A nanobody against a sigma-70 ECF-like helix-turn-helix protein

Our starting design is a nanobody that lies against a helical face of its target, using framework side chains as well as its three binding loops, the CDRs. The target is an RNA polymerase sigma-70 ECF-like HTH domain-containing protein from Planctomyces sp. SH-PL14. All the structures and binding effects we will see are computed, not measured in a laboratory.

Here is the target: MSGLPDDYEARLAVLEDPTLKRVAILGLEGLDVIDIAGILGVTQVYVRRRLQIIRLIWAEKWSPPDFGQPDGLPR

And here is the starting nanobody: QVQLQESGGGLVQAGGSLRLTCALSERLSDDDVLGWFRQPPGKEREFVASLFVDDDSTHYTDSVKGRFTISRDNAENTLYLQMNSLKTEDTAVYYCAALVLRGTPGVPERLYWGQGTQVTVSS

Predicted starting complex, target first:
């Protein structure tokens, strides 16, 4: 099985805030908001806010998907 | 289409303050996120701050925490960035941005930009 794509490393590298990076890693591993919140010991609102910031930062560097291909993150 | 227009940039000495303004052409929904980015000379554009439309909560990149404040005027449909204790490394073109959901399932977010406003901090 191949490792993570080059975009994975680049996507994480632009997230300098560790709280954003931890949420992104768990989301890209396939965990949903409830699971991420439980693992991190935070509220679901906390997780959703981080996901919104991550999407804003990523949308600046990489266009949002045109056809509903997800960015790999839970809603 | 959301149009954004920044103003308030200029030349200021280190330690000084500026307030940037971003006028939006339409109201945003509770699912939308507002933000400021900046592009220092010779560098890629970088995230500065975000504001969440539903409750006005905020998030800042570490280098500006305690010095910059993002806010908005609900009635005027305007986003602000108050920049205090400016440093020479804050020199950049500053852009406001809006990440907009259409509210239709399956439609991707769209990112809208202003044209940018130059901030130059001299020592």

We number straight along each chain, with no antibody numbering scheme. The binder's Phe37, Phe47 and Leu99 gather around the target's Leu56, while its CDR2 meets Arg49, Gln52 and Ile53. Farther along the helix, the binder's Arg45 and Glu44 pair with the target's Glu60 and Lys61. We compare each mutant with the working design, meaning the best so far, beginning with this one.

1. We change Phe52 to Asp, Asp54 to Glu and Pro108 to Phe. Predicted affinity drops sharply, and no reliable binding position emerges. In CDR2, Phe52 rests on the target's Arg49, Gln52 and Ile53, and Asp54 pairs with Arg49; in CDR3, Pro108 touches the target's Asp66. Putting a charge beside greasy Ile53 could be costly, but we cannot separate the three mutations.

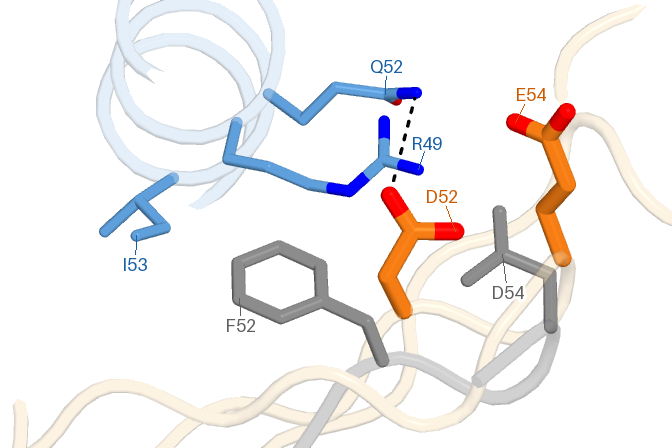
Phe52 to Asp and Asp54 to Glu near the target's Arg49, Gln52 and Ile53, with old side chains gray, new ones orange and target residues blue. Only one of the repeated predictions is pictured each time, with dashes for its possible hydrogen bonds; some don't hold up in repeat predictions, and the text doesn't count them.

2. Now we take Phe52 to Leu. All told, this mutant is predicted to bind more strongly, and it becomes the working design. Leucine keeps the target's Arg49 and Gln52 but lets go of Ile53. The binder's Val33 now reaches Leu56, and its His59 settles against Asp17 and Leu20, although Phe47 loses Ile53 and Leu56, and Ser57 its hydrogen bond to Arg49. Perhaps the smaller hydrophobic side chain lets its neighbors seat better.

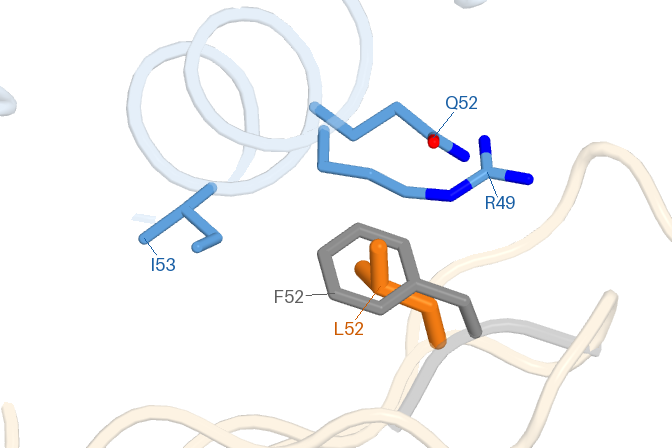
Phe52 to Leu, with the target's Arg49, Gln52 and Ile53.

3. In CDR1, we change Asp31 to Phe. The binder bearing it performs much like the working design in the prediction, so we keep the aspartate. Asp31 only grazes the target's Gln52, and the ring finds no lasting partner. Elsewhere, some added packing accompanies the loss of the binder's Asp54 salt bridge to Arg49. Extra hydrophobic surface seems to offer little at this edge.

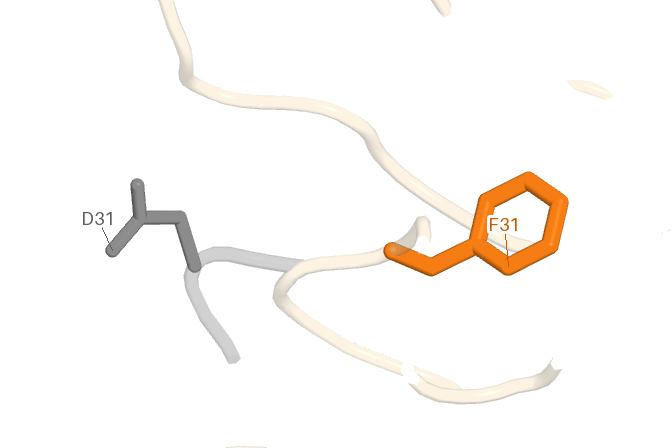
Asp31 to Phe, with the old binder laid onto the new pose and no target residue close enough to draw.

4. Next come Val33 to Leu, Ser50 to Asn and Leu99 to Phe. The modelled interface binds far worse, with no trustworthy placement of the binder. All three positions face the target's Leu56: Val33 also touches Gln52, Leu99 also touches Arg55, and Ser50 only skims the surface. Each replacement is larger, so crowding is a reasonable guess.

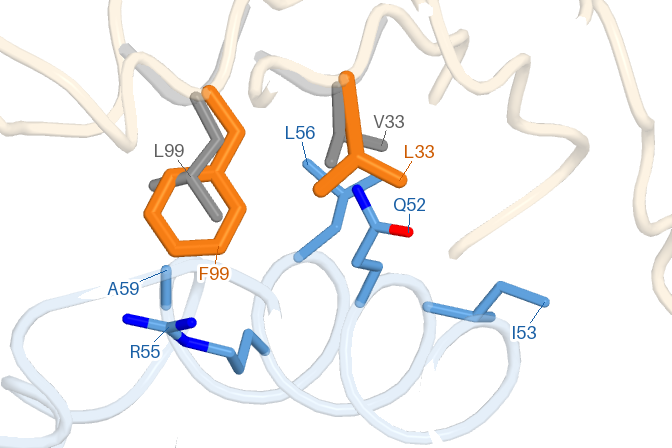
Leu99 to Phe and Val33 to Leu, with the mutant laid onto the earlier pose beside the target's Gln52, Ile53, Arg55, Leu56 and Ala59.

5. We return Leu52 to Phe and, in CDR3, change Gly103 to Arg and Val107 to Arg. Predicted binding is far weaker than the working design's. Phenylalanine regains the target's Ile53, while the binder's Val33 loses Leu56 and His59 loses its packing on Asp17 and Leu20, largely reversing what we saw with leucine. Neither arginine finds a steady partner, though their charge may be unwelcome near an arginine-rich helix.

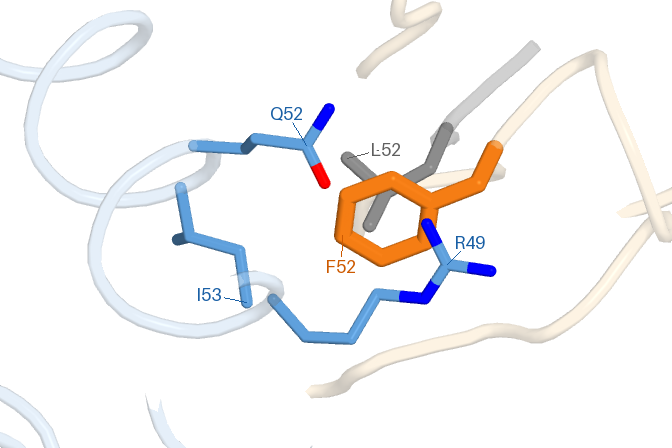
Leu52 to Phe, with the target's Arg49, Gln52 and Ile53.

6. Here we combine Val33 to Leu, Leu52 to Phe and Leu99 to Ile. Computed affinity falls steeply. Leu33 and Phe52 both reach the target's Ile53, but the binder shifts: Ile99 holds Leu56 without Arg55, and the binder's Leu111 comes away from Ala59. Added bulk at one end of the helix may cost us the fit farther along.

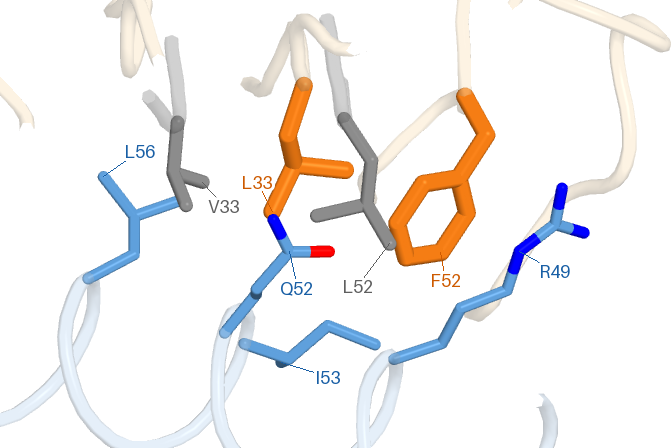
Leu52 to Phe and Val33 to Leu, with the target's Arg49, Gln52, Ile53 and Leu56.

7. We try Ser50 to Ile, Asp55 to Glu and Leu111 to Gly. Overall, this mutant is expected to bind much more weakly. Ile50 presses against the target's Leu56 and Ile57, Glu55 pairs with Arg50 instead of Arg49, and glycine gives up the contacts with Ala59 and Glu60. The binder moves, and its Arg45 loses the salt bridge to Glu60. The new packing apparently cannot repay these losses.

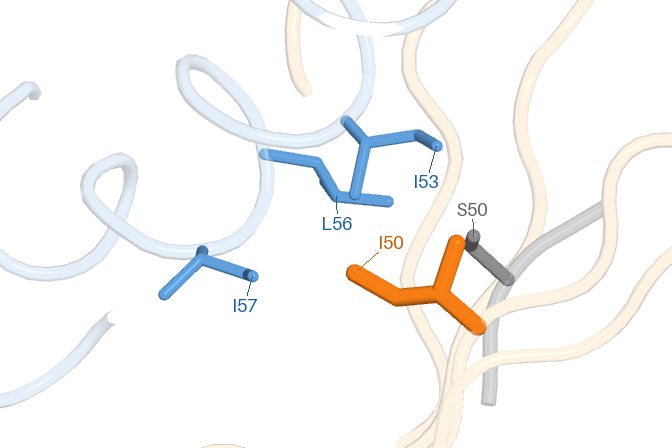
Ser50 to Ile, with the target's Ile53, Leu56 and Ile57.

8. This mutant has Leu34 to Gly, His59 to Ala and Leu101 to Gln. It falls far behind the working design in the prediction. His59, in CDR2, hydrogen-bonds to the target's Asp17 and leans on Asp17, Leu20 and Ile53; alanine retains only Ile53. That is the clearest loss, since both leucines hardly touch the target, but glycine at 34 could also loosen the nanobody's own fold.

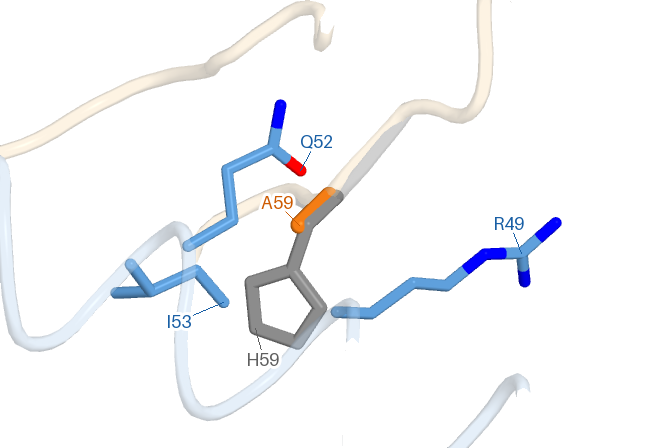
His59 to Ala, with the old binder laid onto the new pose near the target's Arg49, Gln52 and Ile53.

9. In CDR3, we change Leu111 to Met. The interface is predicted to bind better, and we carry methionine forward. It keeps leucine's contacts with the target's Ala59 and Glu60 and adds Leu56. A longer, flexible, unbranched side chain can plausibly reach that hydrophobic patch without pushing anything aside.

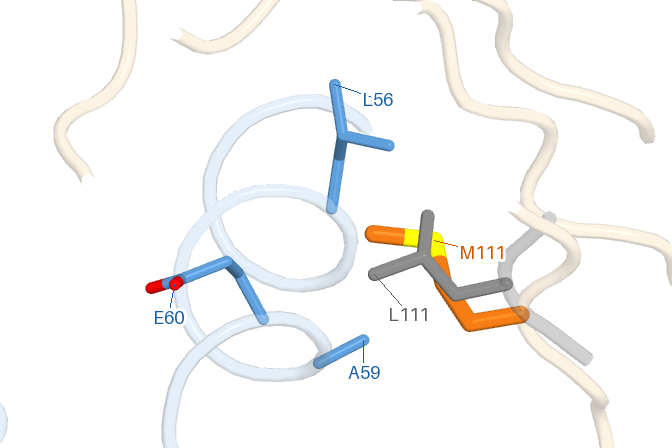
Leu111 to Met, with the target's Leu56, Ala59 and Glu60.

10. At the same position, we take Met111 to Trp. The modelled binding is far poorer than the working design's. The nanobody adopts a different pose, with tryptophan against the target's Leu26 and Glu29 instead of Leu56, Ala59 and Glu60. The rigid double ring is probably too large for the original site.

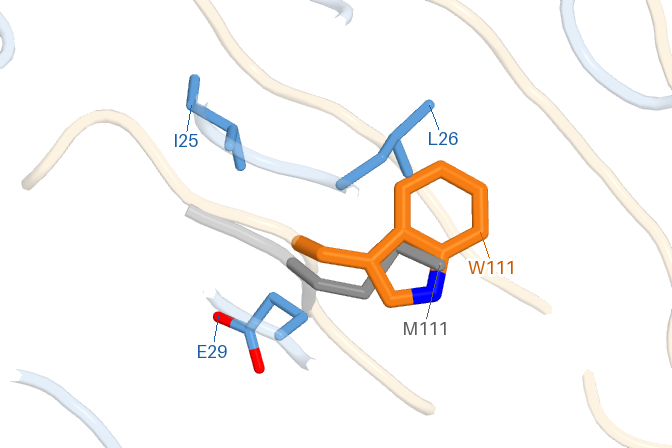
Met111 to Trp, with the old binder laid onto the new pose beside the target's Ile25, Leu26 and Glu29.

11. Within CDR3, we make Gly106 to Ser, Pro108 to Lys and Met111 to Leu. Predicted affinity stays about the same, and the working design stands. Ser106 remains clear of the target, and Lys108 merely brushes the loop around Gly68. Leu111 loses the target's Leu56, while the binder's Glu109 gains a salt bridge to Arg55, which may compensate.

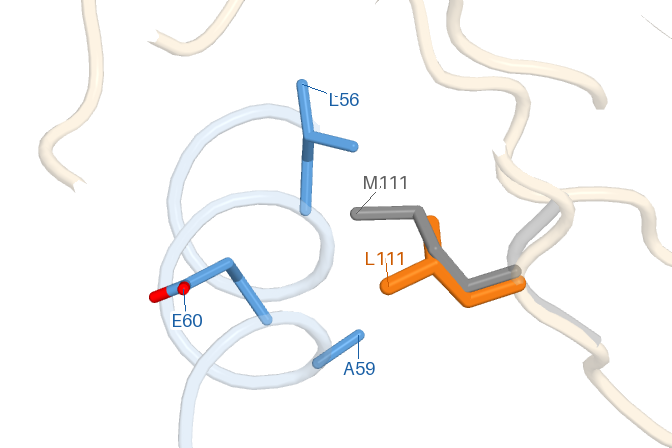
Met111 to Leu, with the target's Leu56, Ala59 and Glu60.

12. We change Asp32 to Ser, Leu34 to Gln and Asp55 to Gln. Taken together, these are predicted to weaken binding greatly. Gln55 still touches and hydrogen-bonds to the target's Arg49, but it cannot supply aspartate's charge pairing. The binder's Arg45 also loses a backbone hydrogen bond to Lys61. The two CDR1 positions have little target contact, though polar Gln34 might unsettle the fold.

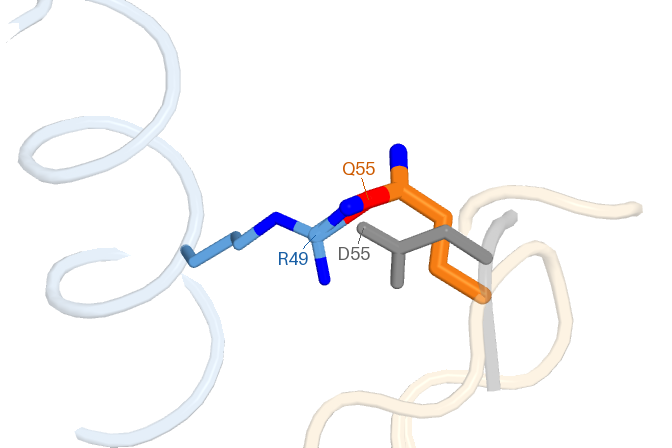
Asp55 to Gln, with the target's Arg49.

13. Now we have Val33 to Ile, Val107 to Gln and Glu109 to Pro. This binder underperforms the working design in the prediction. Ile33 keeps the target's Gln52 and Leu56, and Gln107 just reaches Phe67. Proline packs against Pro64 and removes a repulsion from Asp71, but sacrifices the salt bridge to Arg75. That may matter, as may the lost hydrogen bond from the binder's Thr61 to the target's Glu16.

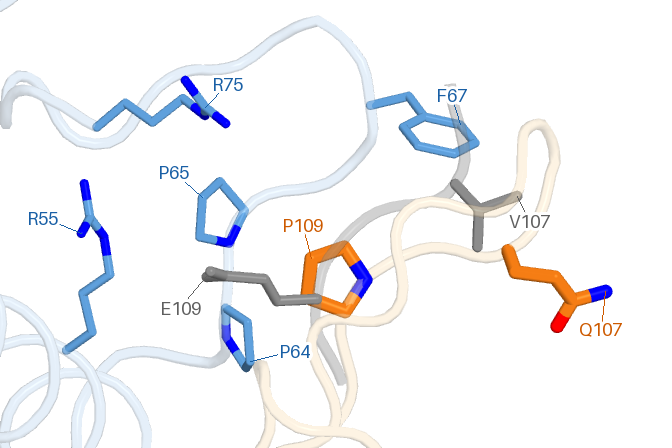
Glu109 to Pro and Val107 to Gln, with the target's Arg55, Pro64, Pro65, Phe67 and Arg75.

14. We change Glu109 to Asp alone. The interface is expected to bind about as before, so the working design is unchanged. The shorter acid keeps the salt bridge to the target's Arg75 and no longer sits close to Asp71. Either acid seems to serve, and relieving that repulsion brings no evident gain.

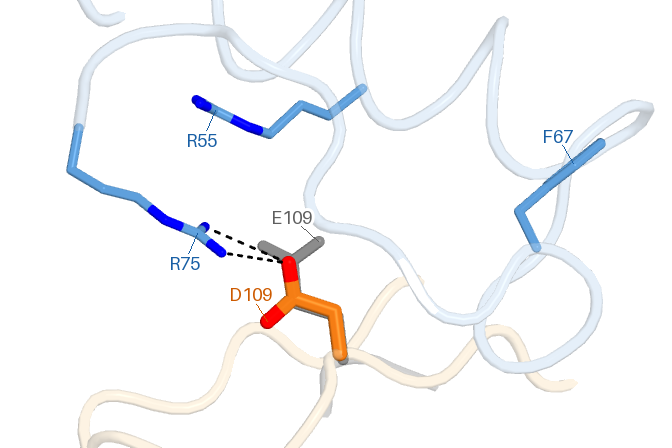
Glu109 to Asp, with the target's Arg55, Phe67 and Arg75.

15. We combine Asp54 to Ile, Thr104 to Ser and Glu109 to Asp. Predicted binding is better than the working design's, and we adopt all three. Asp54 has by now no steady partner, whereas isoleucine lies against the target's Arg49, whose long carbon stalk suits hydrophobic packing. Asp109 keeps Arg75 and adds Pro64, Ser104 stays away from the target, and the binder's Arg45 loses its hydrogen bond to Lys61. Because Asp109 alone changes little, Ile54 is a tempting explanation, but no mutant isolates it.

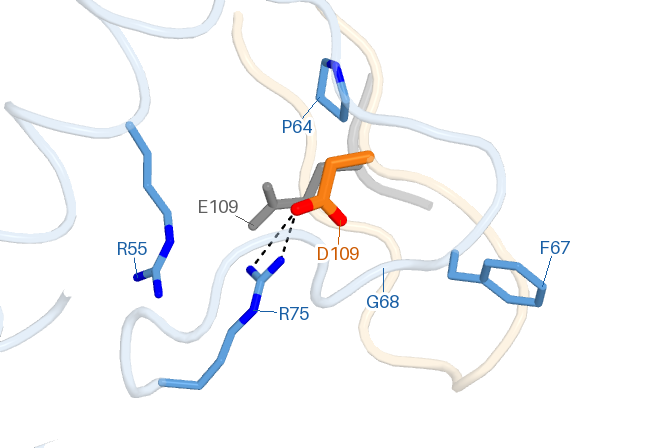
Glu109 to Asp, with the target's Arg55, Pro64, Phe67, Gly68 and Arg75.

16. Back in CDR1, we take Asp31 to Gly. Computed affinity barely moves, and we keep the aspartate. Both residues only skim the target's Gln52, and the binder's Met111 slips off Glu60 without apparent cost. With phenylalanine and glycine both tolerated, position 31 seems to contribute little.

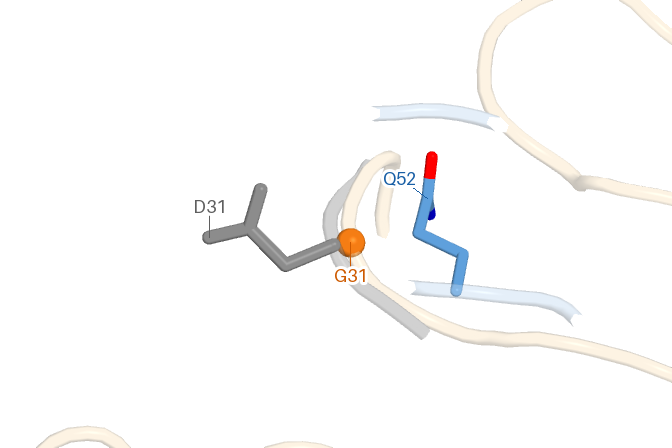
Asp31 to Gly, with the target's Gln52.

17. We make Val33 to Leu, Ser57 to Asn and Leu101 to Tyr. All told, the mutant is predicted to bind far more weakly, and it has no dependable pose. Ser57 and Leu101 lie at the fringe, near the target's Arg49 and Arg75 respectively, while Val33 sits on Gln52 and Leu56. Every mutant carrying Leu33 fares badly, which suggests a tight space, although it always comes with other mutations.

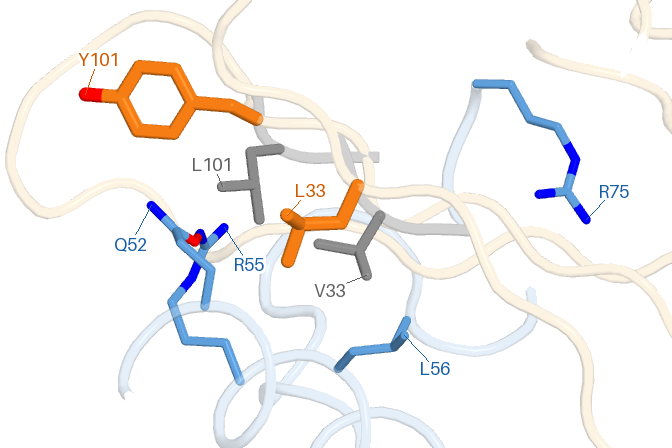
Val33 to Leu and Leu101 to Tyr, with the target's Gln52, Arg55, Leu56 and Arg75.

18. We change Leu101 to Asn. In the prediction this binder roughly matches the working design, so leucine stays. Its glancing contact with the target's Arg75 disappears, and asparagine makes no steady replacement. The interface appears not to need a hydrophobic side chain here.

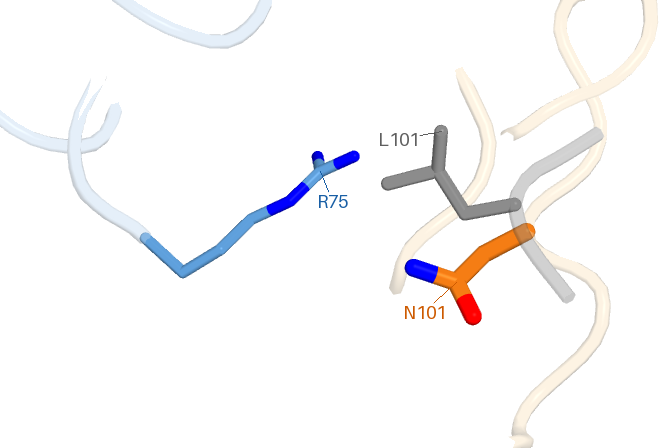
Leu101 to Asn, with the target's Arg75.

The best design overall is mutant 15, carrying Phe52 to Leu, Asp54 to Ile, Thr104 to Ser, Glu109 to Asp and Leu111 to Met. It has a confidently modelled interface and is predicted to bind far better than our starting design.

Here is its sequence: QVQLQESGGGLVQAGGSLRLTCALSERLSDDDVLGWFRQPPGKEREFVASLLVIDDSTHYTDSVKGRFTISRDNAENTLYLQMNSLKTEDTAVYYCAALVLRGSPGVPDRMYWGQGTQVTVSS

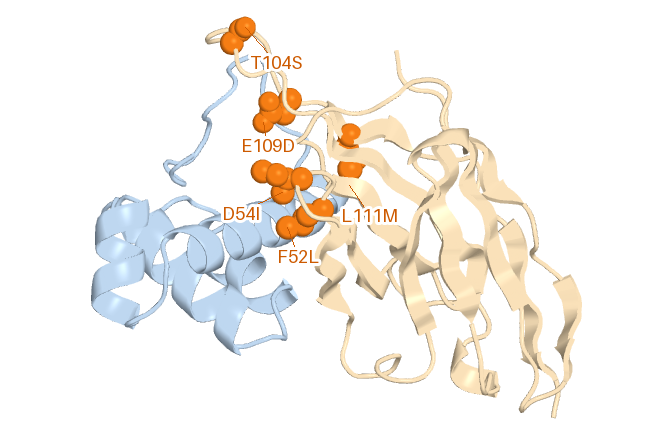
The whole final complex, with the target pale blue, the binder pale orange and side chains that differ from the start as orange spheres.

So what does this target want? The predictions favor a closely fitted hydrophobic surface along its helix from Arg49 to Glu60. Around the target's Leu56 and Ile57, that surface comes from the binder's Val33, Phe37, Phe47, Leu99 and Met111. The clearest preferences are for leucine over phenylalanine at 52 and for flexible methionine at 111, each supported by a single mutation.

Around that core, the favored design matches the target's polar groups. The binder's Asp55 pairs with Arg49, with hydrophobic Ile54 alongside; its Arg45 and Glu44 pair with Glu60 and Lys61; and an acid at 109 meets Arg75. Its His59 offers both a hydrogen bond to Asp17 and a ring to lay against Leu20 and Ile53. Positions 31 and 101 look more forgiving.

The predictions argue against tryptophan at 111. More tentatively, since these mutations come in groups, they discourage extra bulk at 33, 50 and 99, a charge at 52, stripping back the side chains at 59 or 111, and giving up the acids at 55 and 109.